# Side-chain replacements in a minibinder against ferrous iron transport protein A

The site on ferrous iron transport protein A, from an Acidobacteriota bacterium, posed a mixed chemical problem. Leucine, phenylalanine and proline offered greasy surfaces, glycines exposed the backbone, and nearby glutamates needed either water or polar partners. All structures and binding outcomes described here were computational predictions, not measurements.

Target sequence: MTGEPGVSLTELRTGDKARLVSMNPEVELRLFGFGLFPGIEIELLQRFPSYIIRCERTEVALETSVASQVRVTVVR

Starting 80-residue binder: SLREEAIKIAESIEPKSNALRRMLERIIKLLKELPDLEEVLEIAIKGVENGIKNGRFKDEENAKELKKKLEEVLEKVKNQ

Binder helices 2 and 3 faced the site. M23, R26, I27 and L30 of helix 2 surrounded target F32, while binder L30, L34, E39, V40 and I43 met target L29. Each round modified the incumbent, the best design up to that point.

## 1. I43->T + G51->K

This pair of helix 3 replacements raised predicted binding. Binder T43 kept the isoleucine's contact with target L29. K51, where glycine had made no lasting contact, formed a salt bridge with target E56, and binder R56 lost its own. Binder N50 also switched its hydrogen bond from target T58 to the backbone of target G33. The new charge pair plausibly helped, but neither replacement was tested alone. Both entered the incumbent.

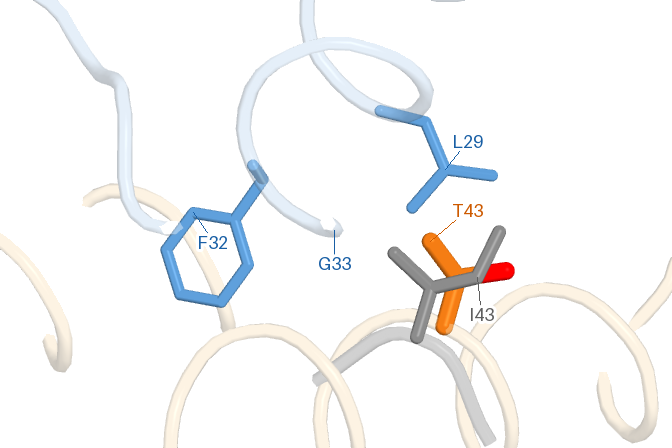
Binder I43->T, with the old side chain in gray, the new one in orange, and target L29, F32 and G33 in blue. Only one of the repeated predictions is pictured each time, with dashes for its possible hydrogen bonds; some don't hold up in repeat predictions, and the text doesn't count them.

## 2. N54->K

With this replacement in helix 3, predicted affinity fell far below the incumbent's. Binder N54 had been hydrogen-bonded to target T58, whereas lysine found no stable partner. A short amide probably suited that hydroxyl better than a long, charged chain next to target R57. N54 was retained.

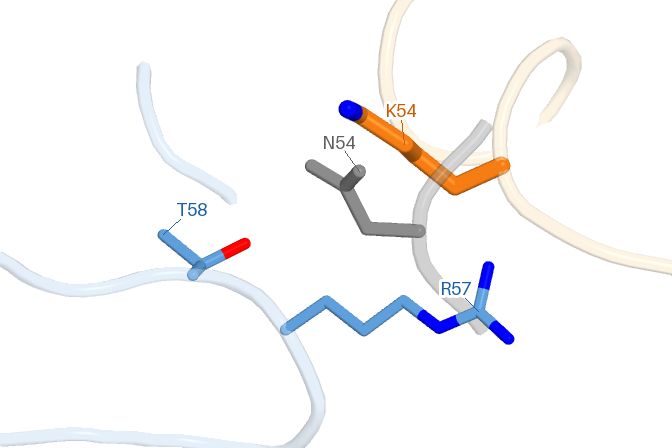
Binder N54->K beside target R57 and T58.

## 3. L30->V + K51->Y

With both replacements included, the binder was predicted to underperform the incumbent badly. Binder L30, in helix 2, had rested against target P25, E28 and L29, and K51 had paired with target E56. The variant could not be placed reliably on the target. Shorter reach at 30, lost charge at 51, or both could have been responsible, and neither was kept.

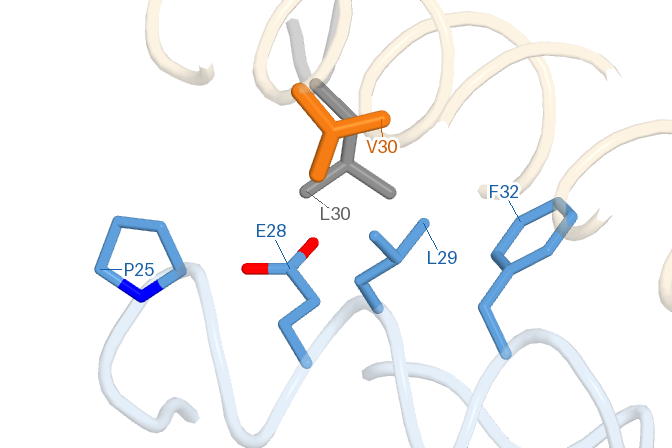
Binder L30->V with target P25, E28, L29 and F32.

## 4. E33->D

After this replacement in helix 2, the modelled binder held the target about as tightly as the incumbent did. Glutamate had only grazed target P25, and aspartate lay against it more fully. A carboxylate has little to offer a proline ring, which may explain the lack of benefit. E33 stayed.

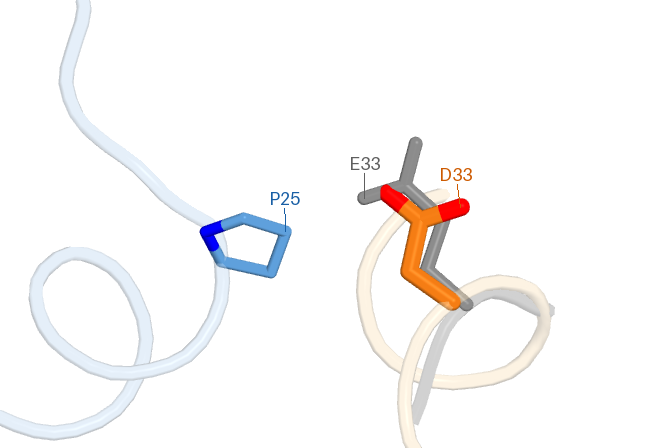
Binder E33->D next to target P25.

## 5. R56->Q

Introducing this loop replacement lowered computed affinity. Binder R56 had no persistent target contact at this stage, yet glutamine touched target E56 and hydrogen-bonded to it. Binder K51 also gained a hydrogen bond to the backbone of target G35, while binder L30 left target P25. These contacts did not readily explain the decline, though arginine may have supplied longer-range attraction to the acidic surface. R56 was retained.

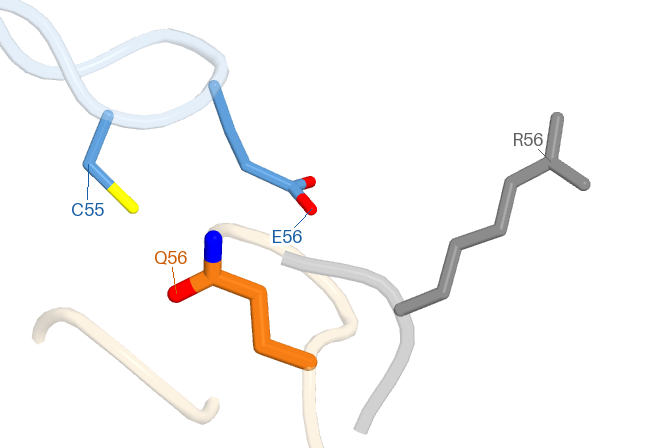
Binder R56->Q near target C55 and E56.

## 6. I27->T + N54->E

Relative to the incumbent, this pair seemed to strongly disfavor complex formation in the prediction. No trustworthy bound arrangement emerged. Threonine put a hydroxyl where binder I27, in helix 2, had met target F32, and glutamate replaced the hydrogen-bond partner of target T58 with a negative charge near target E56. Either could have been costly, and both were discarded.

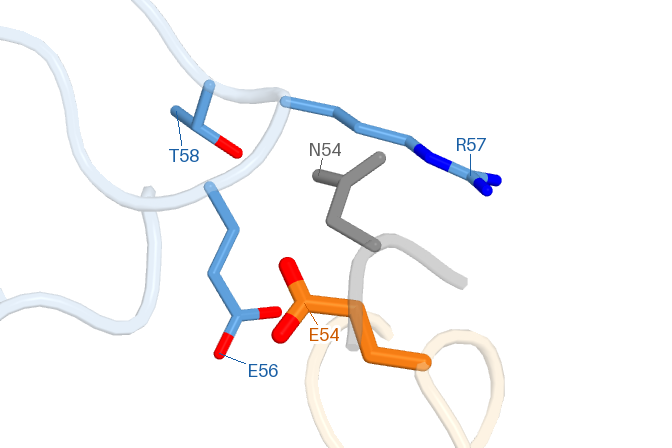
Binder N54->E with target E56, R57 and T58.

## 7. G47->L

Here a single replacement in helix 3 sharply lowered predicted binding. Binder G47 had brushed target F32, G33 and G35, and with leucine the binder's position became uncertain. The helix probably passed too close to the target backbone to accommodate a bulky side chain. Glycine remained.

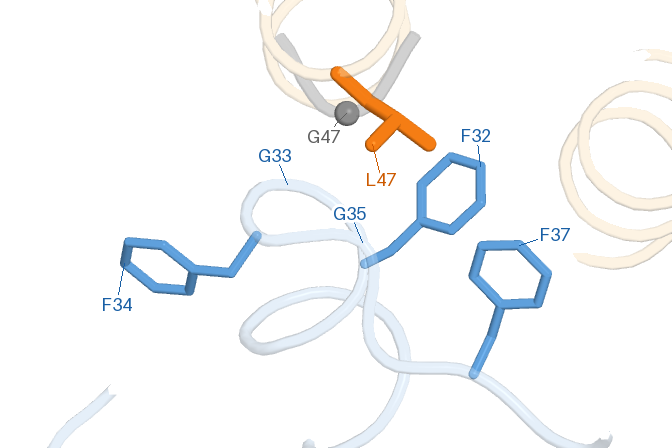
Binder G47->L facing target F32, G33, F34, G35 and F37.

## 8. L34->V

Computed affinity for this variant decreased greatly relative to the incumbent. Binder L34, in the loop after helix 2, had spanned target P25, E26 and L29. Valine reached only L29, and binder L30 also lost P25. Leucine's extra length apparently covered this end of the hydrophobic patch, and it was kept.

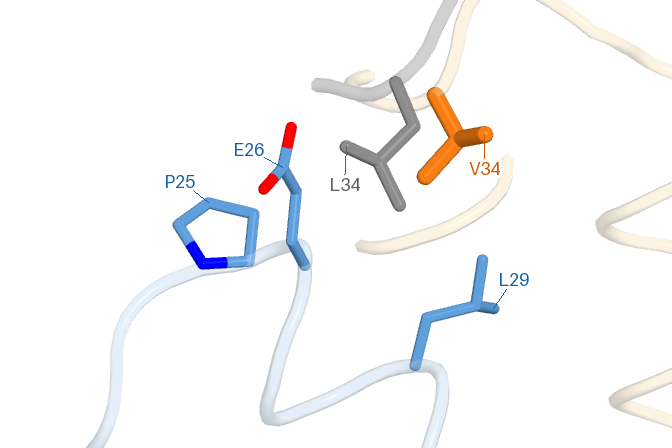
Binder L34->V with target P25, E26 and L29.

## 9. R26->Y + K51->T

A binder carrying these replacements was expected to fall far short of the incumbent. Binder R26 had formed a salt bridge with target E28 and lain against target F32 and P38, while K51 had bridged to target E56. The variant lacked both charges and yielded no dependable complex. The effects of lost charge and added aromatic bulk could not be separated, and the incumbent was unchanged.

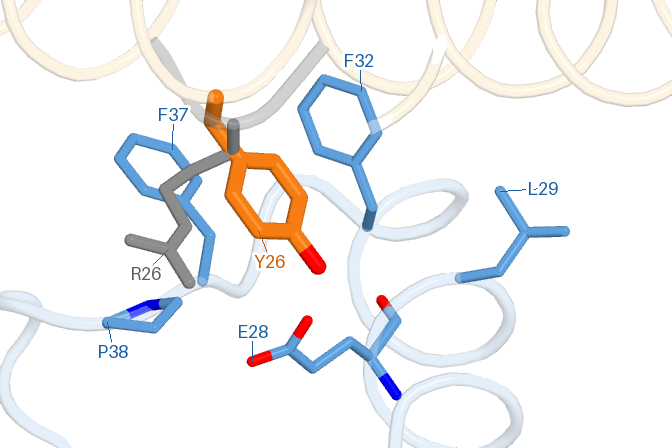
Binder R26->Y with target E28, L29, F32, F37 and P38.

## 10. A44->L

After this replacement in helix 3, the binder was predicted to grip the target more tightly than the incumbent did. Alanine had scarcely reached target F32, whereas leucine nestled against both F32 and target L29. Binder V48 also gained contact with F32, and K51 with target F37. Filling spare room between hydrophobic side chains evidently outweighed the loss of contacts between binder L34 and target E26 and between binder E39 and target L29. L44 was carried forward.

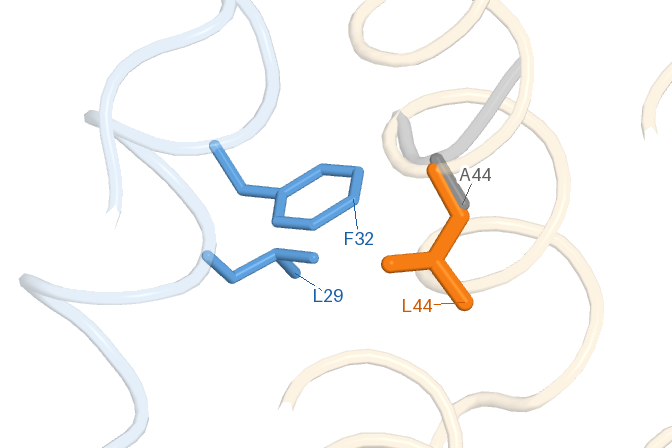
Binder A44->L beside target L29 and F32.

## 11. R26->T

Introducing this replacement into helix 2 raised modelled affinity. Threonine gave up the arginine's salt bridge with target E28 and its contact with target P38, but lay against target E28, F32 and F37. Binder R22 gained contact with target F37, K29 with target E28, and N50 with target F34, although L30 left target F32. The compact side chain may have allowed a closer fit that was worth more than the charge pair. T26 joined the incumbent.

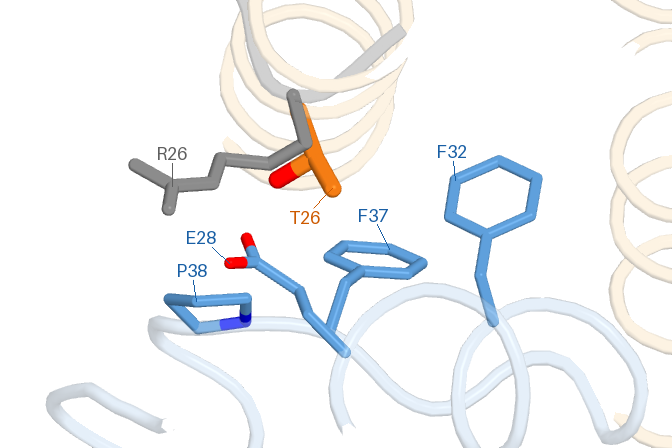
Binder R26->T with target E28, F32, F37 and P38.

## 12. T26->K

Against the new incumbent, this replacement appeared to strongly disfavor the predicted complex. Lysine touched target F32, F37 and P38 but lost target E28, forming no salt bridge despite its charge. The contacts that binder R22, K29 and N50 had just gained disappeared, and L30 returned to target F32. This reversal supported the inference that a long side chain here hindered the fit of its neighbors. T26 stayed.

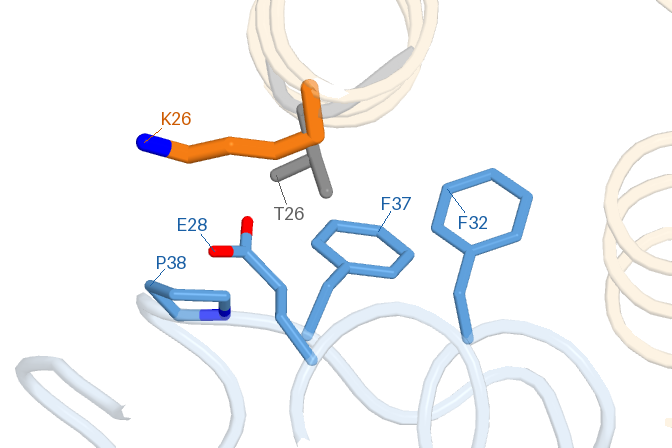
Binder T26->K with target E28, F32, F37 and P38.

## 13. R22->H

This replacement in helix 2 kept predicted binding steady. Histidine lay against target F37 and G39, as arginine had, and binder N54 picked up a contact with target R57. Either flat side-chain group seemed able to cover this edge without needing a full positive charge. R22 remained in the incumbent.

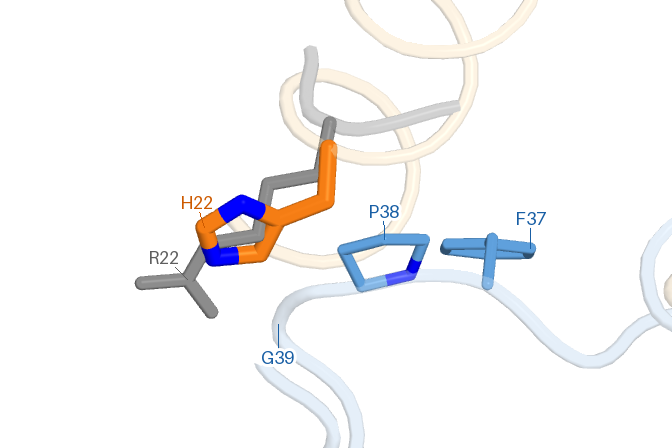
Binder R22->H near target F37, P38 and G39.

## 14. L30->I

The computed affinity of this variant roughly matched the incumbent's. Isoleucine kept target E28 and L29 but lost target P25. Binder K29 gained hydrogen bonds to target S22 and the backbone of target M23, binder T26 shifted from target E28 to P38, and binder V40 left target L29. These gains and losses apparently balanced, and L30 was retained.

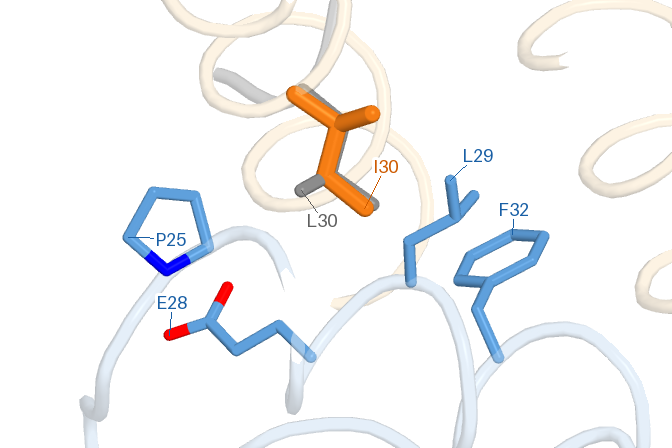
Binder L30->I with target P25, E28, L29 and F32.

## 15. I27->V

With this replacement included, the binder was expected to track the incumbent closely. Valine preserved the contact with target F32, suggesting that a smaller hydrophobic side chain sufficed against the ring. Because the threonine tried earlier had come with another replacement, tolerance for polarity here remained unknown. I27 was kept.

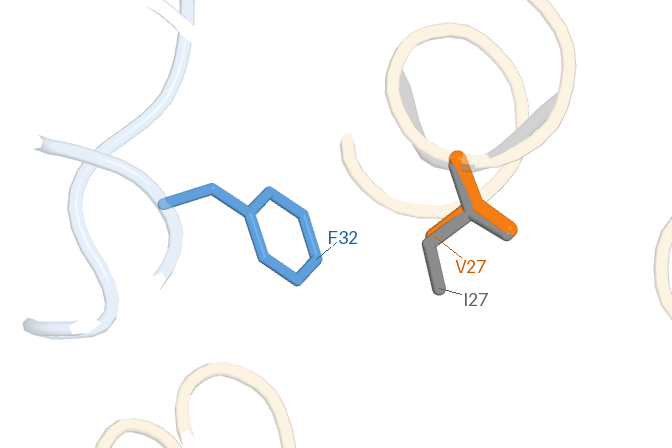
Binder I27->V beside target F32.

## 16. G47->L + N54->Y

After these replacements, the modelled binder held the target far more loosely than the incumbent did, with no credible binding geometry. Binder G47 still skimmed target F32, G33 and G35 in the incumbent, and N54 now only brushed target E56, R57 and T58. Leucine at 47 had already been damaging alone, so tyrosine could not be blamed, although it offered no evident rescue. Both were dropped.

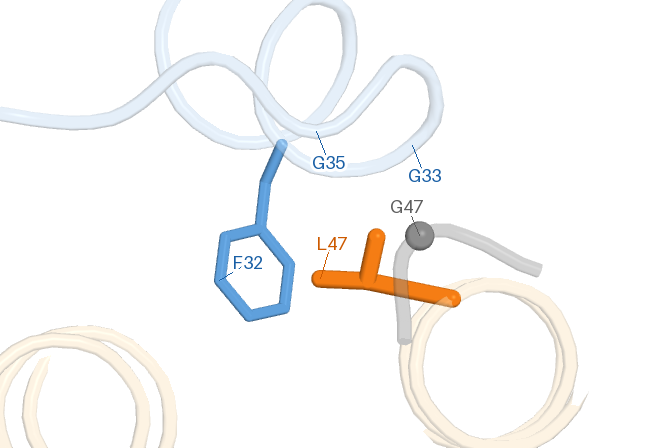
Binder G47->L against target F32, G33 and G35.

## 17. G47->L + K51->S

Introducing this pair greatly lowered predicted affinity, and the binder's placement was again unresolved. Serine removed the side chain that had touched target F37 and paired with target E56. Crowding by leucine at 47 could have accounted for the result by itself, leaving the cost of serine unknown. Neither was adopted.

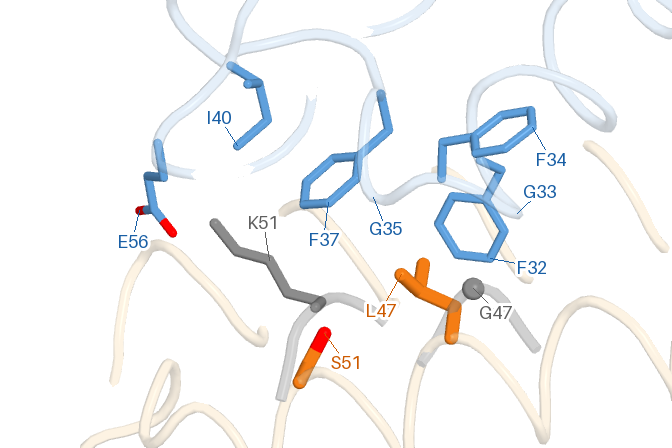
Binder G47->L + K51->S with target F32, G33, F34, G35, F37, I40 and E56.

## The final design and the site's preferences

The best design came from round 11 and carried R26->T + I43->T + A44->L + G51->K. It was predicted to bind far better than the starting design, with a confidently modelled interface.

Final binder: SLREEAIKIAESIEPKSNALRRMLETIIKLLKELPDLEEVLETLIKGVENKIKNGRFKDEENAKELKKKLEEVLEKVKNQ

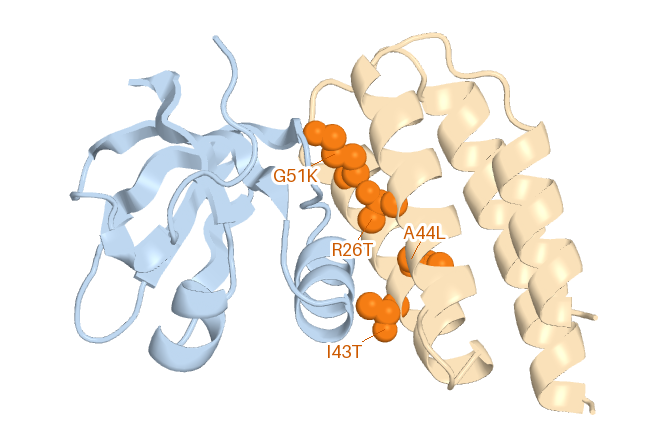
The final complex, with the target in pale blue, the binder in pale orange, and side chains that differ from the start as orange spheres.

The predictions favored close hydrophobic coverage of target P25, L29, F32 and F37. Binder M23, I27, L30, L34, V40, L44 and V48 supplied most of it, with T43 also against target L29. Leucine was preferred to valine at binder position 34 and to alanine at 44, whereas 27 accepted valine, 30 accepted isoleucine, and the edge position 22 accepted histidine. Position 26 favored compact threonine over arginine or lysine, and 47 favored glycine over leucine where the helix passed the target backbone.

Around this core, the favored design paired binder K29 with target E28 and binder K51 with target E56, while binder N50 hydrogen-bonded to the backbone of target G33. The value of K51 was never isolated. The predictions argued against bulk at binder position 47, long basic chains at 26, shortening L34, lysine in place of N54 and glutamine in place of R56.